Single swaps in a nanobody against aspartate 1-decarboxylase

The surface this nanobody covers on bacterial aspartate 1-decarboxylase is a patch of strands and loops, where small nonpolar side chains sit among polar and charged ones. Every structure and binding outcome here comes from a computed prediction, and none has been measured.

Target sequence: MFRKVLHSKIHQAVVTEARPDYQGSLTIDANLLDQCGMRAHDAILVANCETGARFETYIFSGDRGSGVIGVNGAAAHLAKPGHRIIIIHWAYLDAKEAESHTPSVLLMNSDNTIREIVHHDLDRV

Starting nanobody: QVQLQESGGGLVQAGGSLRLSCAASGNISSINFMGWYRQAPGKEREFVAGIYGRLIVYADSVKGRFTISRDNAKNTVYLQMNSLKPEDTAVYYCAARREGSLDNYWGQGTQVTVSS

Numbering runs sequentially along each chain and follows no antibody scheme. In the starting model, the binder's CDR2 lies across target V14, T16 and the loop from S110 to T113, while framework F47 rests on target P81 and G82. CDR3 reaches target R84 and S110. Each trial makes one swap in the baseline, meaning the best design so far.

Trial 1 is Y58R in the binder's CDR2, where the tyrosine only grazes target P81. Relative to the baseline, the swap makes the predicted interaction weaker, and it is dropped. The variant cannot be placed on the target with confidence, and so faint an original contact does little to explain the loss.

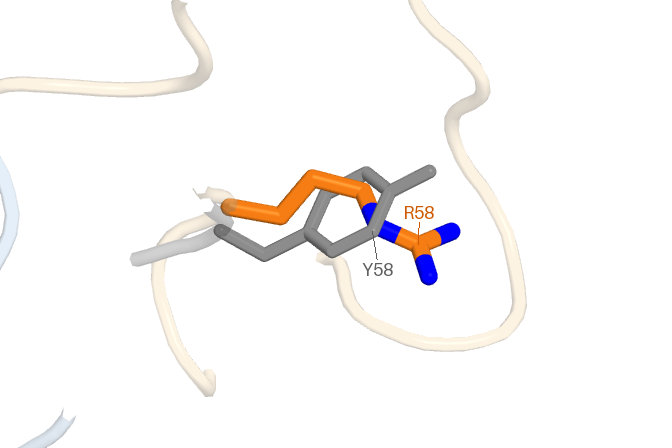
Y58R, with the old side chain gray and the new one orange; target residues, blue in these close-ups, are too distant to appear here. Each close-up shows one of several predicted models, with close polar atoms joined by dashes; the description keeps to bonds found in a majority of the models.

Trial 2 is Y52V, also in CDR2. The tyrosine lies against target V14 and S110 and hydrogen-bonds to the backbone of G82. Following the swap, the binder is predicted to bind more weakly, so Y52 stays. No reliable pose emerges, but valine is probably too short to cover the surface under the ring.

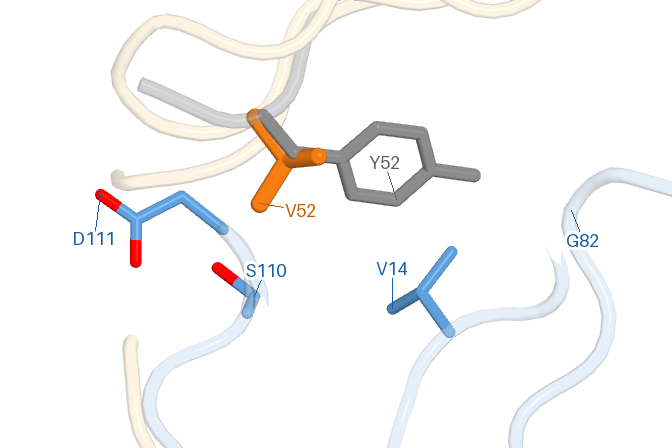
Y52V laid onto the baseline pose, beside target V14, G82, S110 and D111.

Trial 3, Y52F, keeps the ring that touches target V14 and S110 and removes the hydroxyl. With this swap, the binder is expected to bind more tightly, and F52 enters the baseline. The phenylalanine sits against V14, G82 and S110 without the hydrogen bond to G82, while binder R54 loses its contact with target T113. This spot seems to value nonpolar packing above that bond, which may not repay the cost of stripping water from a hydroxyl.

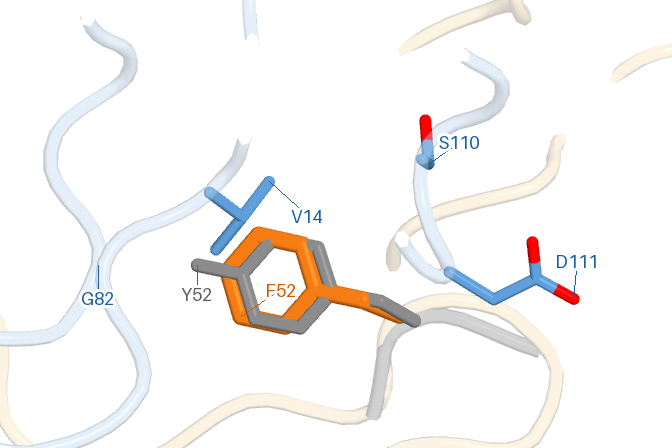
Y52F with target V14, G82, S110 and D111.

Trial 4 is L102F in CDR3, where the leucine's backbone hydrogen-bonds to target R84. For this swap, the model expects binding to rise sharply, and the baseline becomes Y52F+L102F. F102 keeps the backbone bond and adds packing against target C49 and R84. The gain likely comes from putting the side chain to work, since a flat ring can lie along an arginine and also cover a nonpolar cysteine.

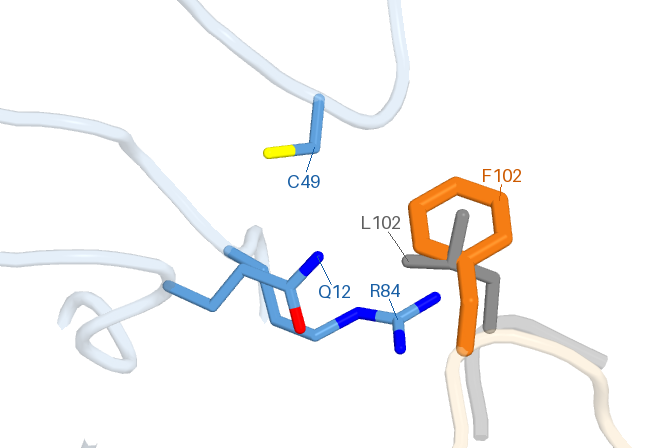
L102F with target Q12, C49 and R84.

Trial 5, D103G, removes a neighbouring CDR3 aspartate that has no lasting contact with the target. With the swap built in, the target is predicted to find the binder an essentially unchanged partner, so D103 is retained. Glycine makes no stable contact either, which suggests that this side chain contributes little to the interface.

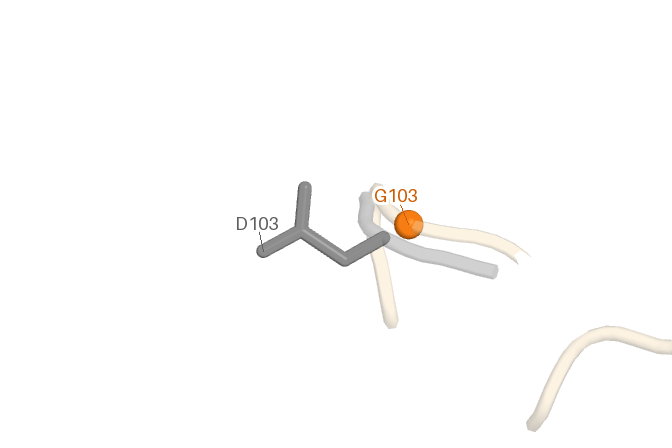
D103G, with no target residue near enough to draw.

Trial 6 is F52V, replacing the ring that now rests on target V14 and S110. Compared with the baseline, it makes the modelled interaction much weaker and is set aside. The model finds no convincing placement. As in trial 2, the likely trouble is reach: valine is nonpolar but offers far less surface than a ring.

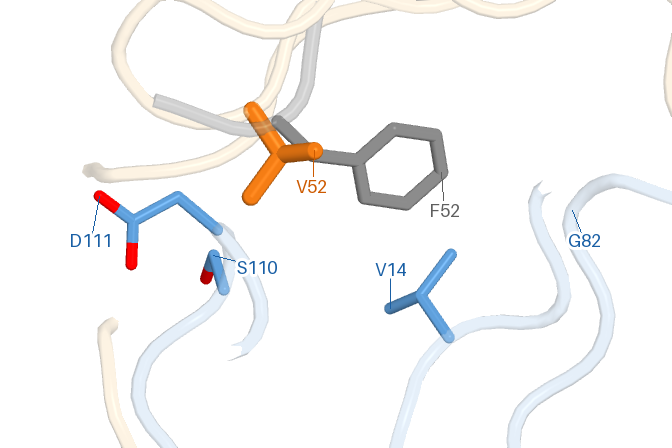
F52V laid onto the baseline pose, beside target V14, G82, S110 and D111.

Trial 7, F52N, puts a small amide in place of the same ring over target V14 and S110. After this swap, the binder is predicted to bind far more weakly, and F52 stays. The pose is uncertain. Asparagine presumably suffers both from its size and from bringing a polar group up to the nonpolar V14.

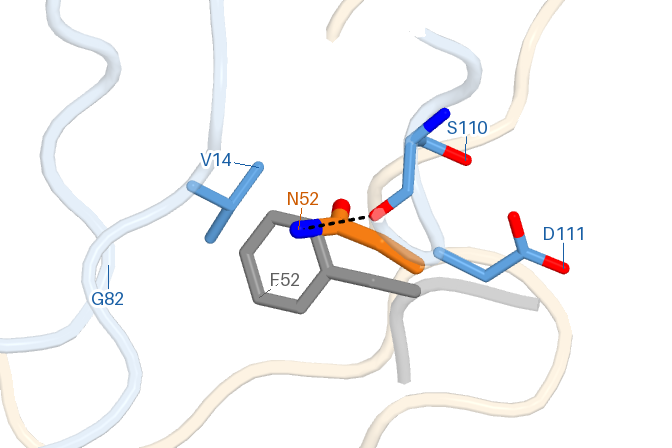
F52N with target V14, G82, S110 and D111.

Trial 8 is L55V in CDR2, where leucine nestles against target loop residues D111 and N112. With valine, the binder is expected to bind much less tightly, so the baseline stands. There is no dependable pose to inspect. Valine is shorter and branches nearer the backbone, and either feature could spoil the fit against the loop.

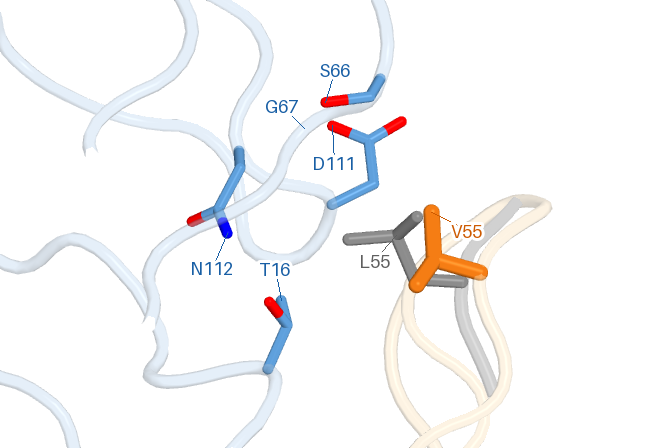
L55V with target T16, S66, G67, D111 and N112.

Trial 9, F102Y, adds a hydroxyl to the CDR3 ring that contacts target C49 and R84. Here the model expects binding to fall, and F102 is kept. Y102 preserves the backbone bond to R84, but its side chain now lies against target Q12 and C49 and no longer against R84. The hydroxyl may draw the ring away from a more useful position on the arginine.

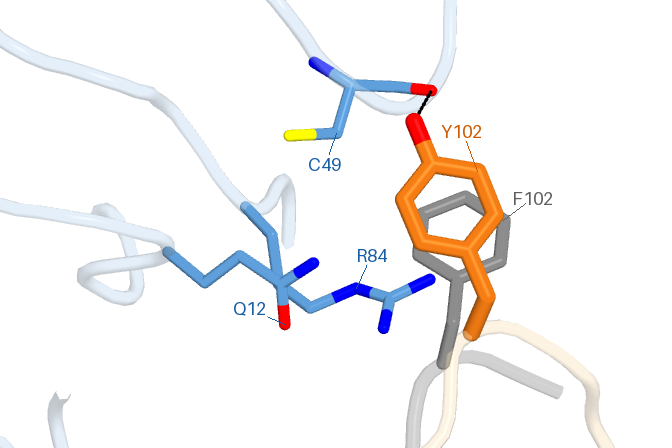
F102Y with target Q12, C49 and R84.

Trial 10 is R97A in CDR3. The binder's arginine presses against target R84, bringing positive charges close together. If alanine is put here, the target is predicted to find the binder a far looser partner, so R97 remains. The variant has no well-defined pose. Any relief from repulsion is apparently outweighed, perhaps by lost packing or by lost support for the shape of CDR3.

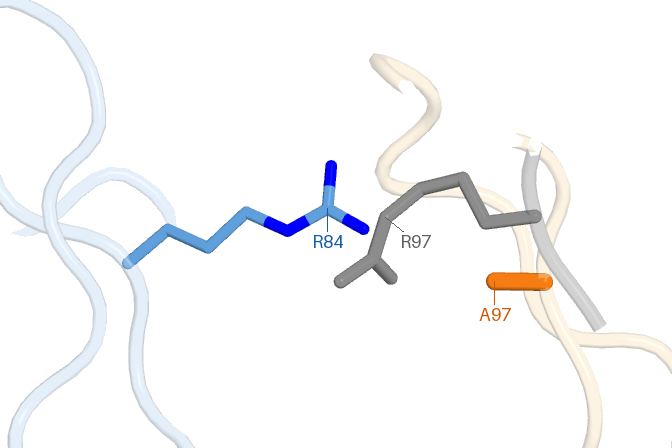
R97A with target R84.

Trial 11, L55I, exchanges the leucine on target D111 and N112 for its isomer. Against the baseline, the swap makes the computed interaction much weaker, and it is discarded. The binder's placement is again unresolved. Because size and hydrophobicity hardly change, the result points to shape, with branching next to the backbone a plausible fault shared with valine.

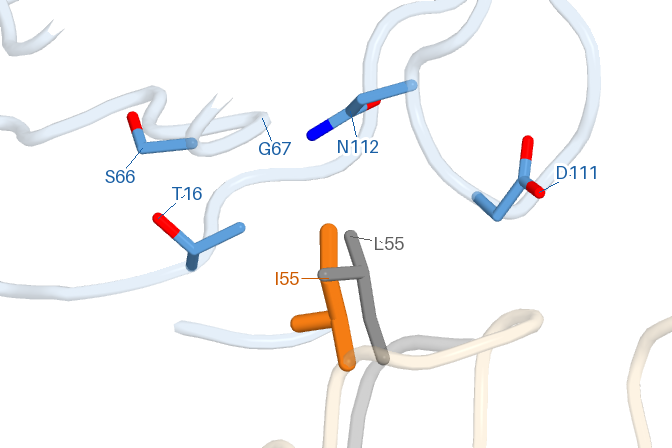
L55I with target T16, S66, G67, D111 and N112.

Trial 12 is N32G in CDR1. The asparagine hydrogen-bonds to target S110 in the starting model but only brushes it in the current baseline. Following the swap, the binder is predicted to bind more strongly, and G32 is carried forward with F52 and F102. Glycine also just brushes S110, so the contacts do not explain the gain. Extra room or backbone freedom may help the nearby loops settle.

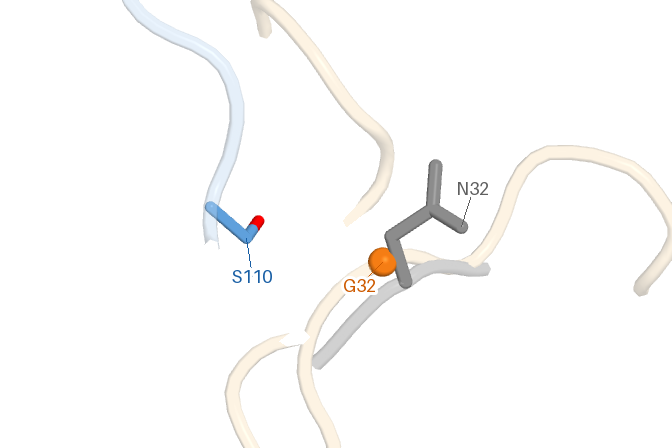
N32G with target S110.

Trial 13, L55T, offers a hydroxyl where leucine meets the polar target residues D111 and N112. With threonine, the binder is expected to bind far less tightly, and L55 stays. No trustworthy pose results. Threonine branches at its first side-chain carbon, as valine and isoleucine do, which strengthens the inference that leucine's shape matters here.

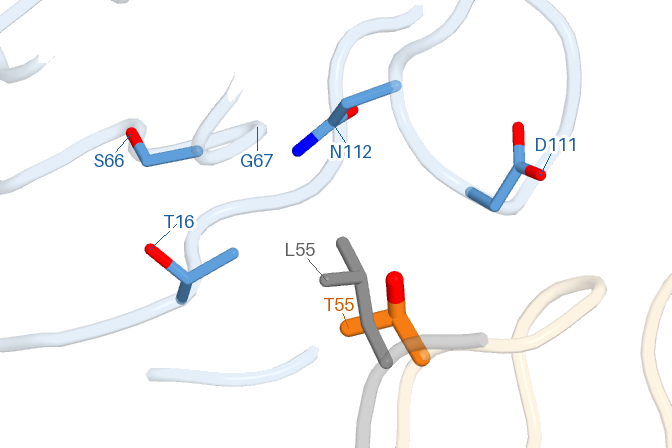
L55T with target T16, S66, G67, D111 and N112.

Trial 14, G32R, puts a long, charged side chain where the CDR1 glycine skims target S110. For this swap, the model expects binding to fall steeply, so G32 is retained. The variant cannot be positioned reliably. Crowding near the target loop would fit the predicted order at this position, with glycine ahead of asparagine and arginine well behind glycine.

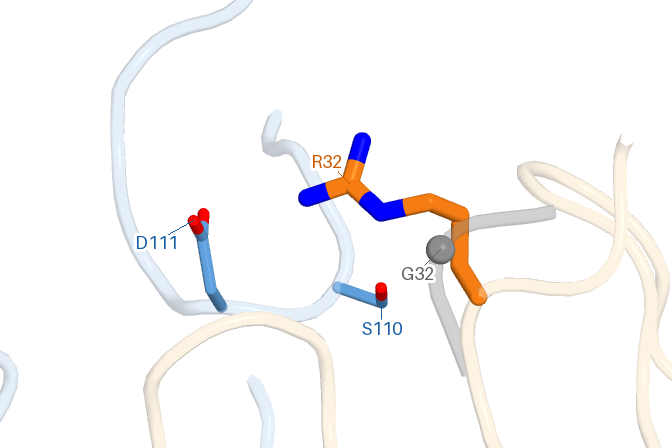
G32R with target S110 and D111.

Trial 15, F52Y, restores the original hydroxyl to the ring on target V14 and S110. With tyrosine back in place, the target is expected to find the binder a looser partner, and the baseline keeps F52. Y52 touches the same residues but does not regain its hydrogen bond to target G82. The hydroxyl probably costs more than it returns, in agreement with trial 3.

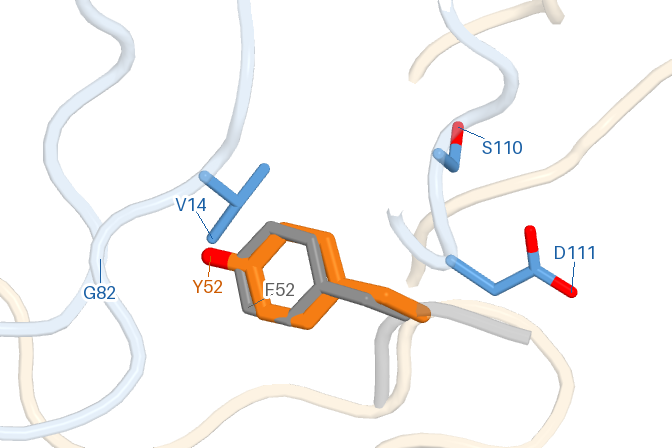
F52Y with target V14, G82, S110 and D111.

Trial 16 repeats F52V, taking the ring off target V14 and S110 in a binder that now carries G32. Relative to this baseline, the swap makes the predicted interaction far weaker and is dropped. Once more the pose is unsettled. The change in CDR1 does not appear to lessen the need for a ring at position 52.

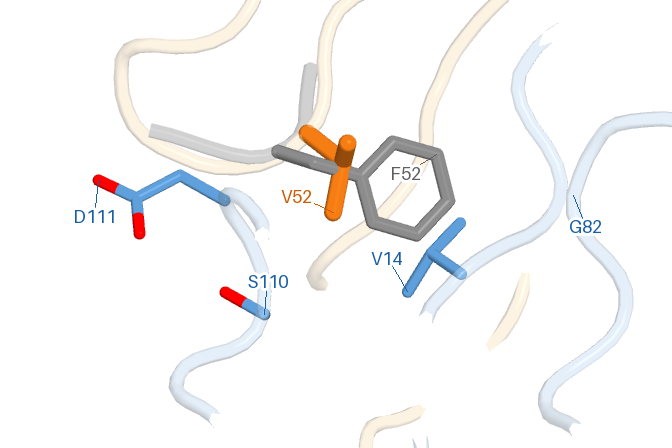
F52V with target V14, G82, S110 and D111.

Trial 17 is R54Q in CDR2. The arginine lies against target D111, forms a salt bridge with it and hydrogen-bonds to the backbone of target G65. Following the swap, the binder is predicted to bind much more weakly, so R54 stays. Q54 makes only glancing contact with D111. Being neutral, glutamine cannot form the salt bridge, and it is probably too short to reach G65.

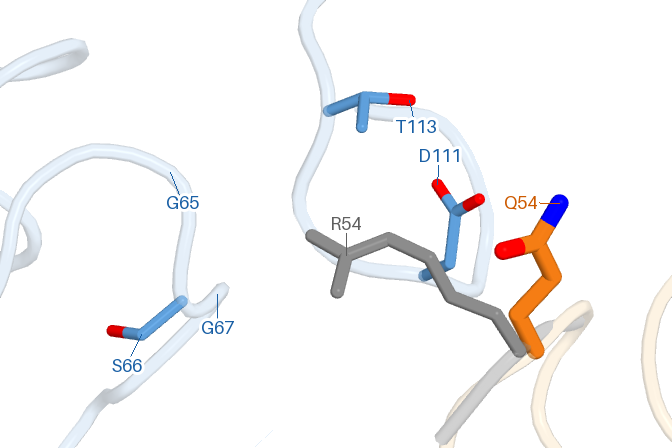
R54Q with target G65, S66, G67, D111 and T113.

Trial 18, R97F, substitutes an uncharged ring for the CDR3 arginine lying against the like-charged target R84. With this swap, the binder is expected to bind much less tightly, and R97 is kept. The model gives no firm pose. Taken with R97A, this suggests that neither removing the charge nor supplying other bulk is enough, although the contacts do not reveal why arginine is preferred.

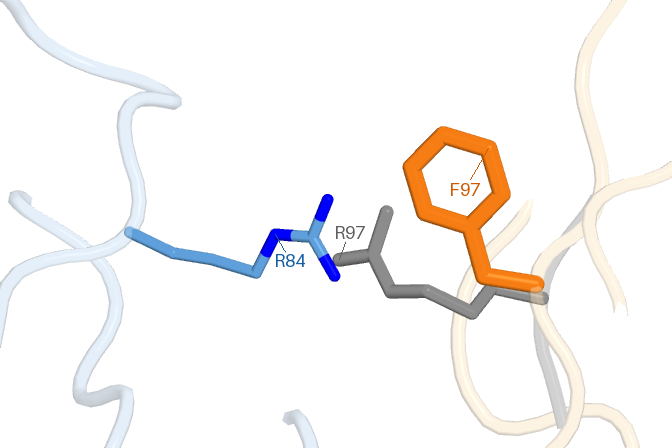
R97F laid onto the baseline pose, beside target R84.

The best design overall is N32G+Y52F+L102F. It is predicted to bind far more strongly than the starting nanobody, and its interface is modelled with confidence.

Final nanobody: QVQLQESGGGLVQAGGSLRLSCAASGNISSIGFMGWYRQAPGKEREFVAGIFGRLIVYADSVKGRFTISRDNAKNTVYLQMNSLKPEDTAVYYCAARREGSFDNYWGQGTQVTVSS

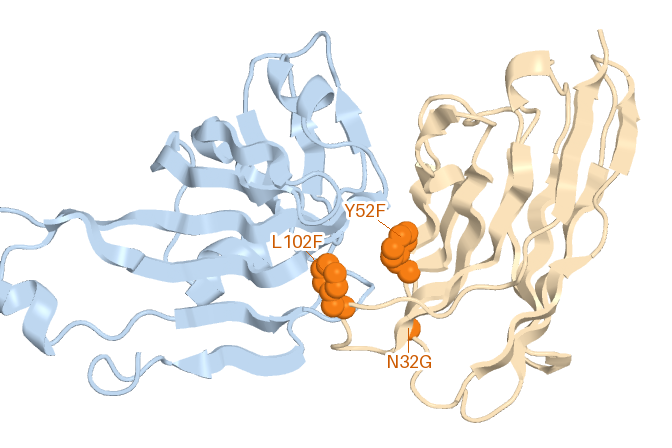
The whole final complex, with the target pale blue, the binder pale orange and the changed positions 32, 52 and 102 as orange spheres.

The predictions favor a binder that brings plain aromatic rings to this surface, with F52 over target V14 and S110 and F102 against target R84. F102 also holds R84 through its backbone, while its earlier contact with target C49 is absent from the final model. Tyrosine is less favorable at both positions, and valine or asparagine at 52 is much less so. In CDR2, the predictions also favor the reach and positive charge of R54 for target D111 and G65, and the particular shape of L55 for target D111 and N112. Glutamine at 54 and valine, isoleucine or threonine at 55 are swaps to avoid.

Around these contacts, the model prefers arginine to alanine or phenylalanine at binder position 97, despite the like charge on target R84. At 32 it prefers glycine to the larger residues tried, at 58 it prefers tyrosine to arginine, and at 103 it accepts aspartate or glycine. The rest of the modelled interface comes from binder F47 on target P81 and G82, binder V57 on target T16 and P81, and binder E99, which lies against target N109 and S110 and hydrogen-bonds to the latter. No trial varies these positions, so their apparent roles, nonpolar cover at 47 and 57 and a hydrogen-bond acceptor at 99, rest on the predicted structure alone.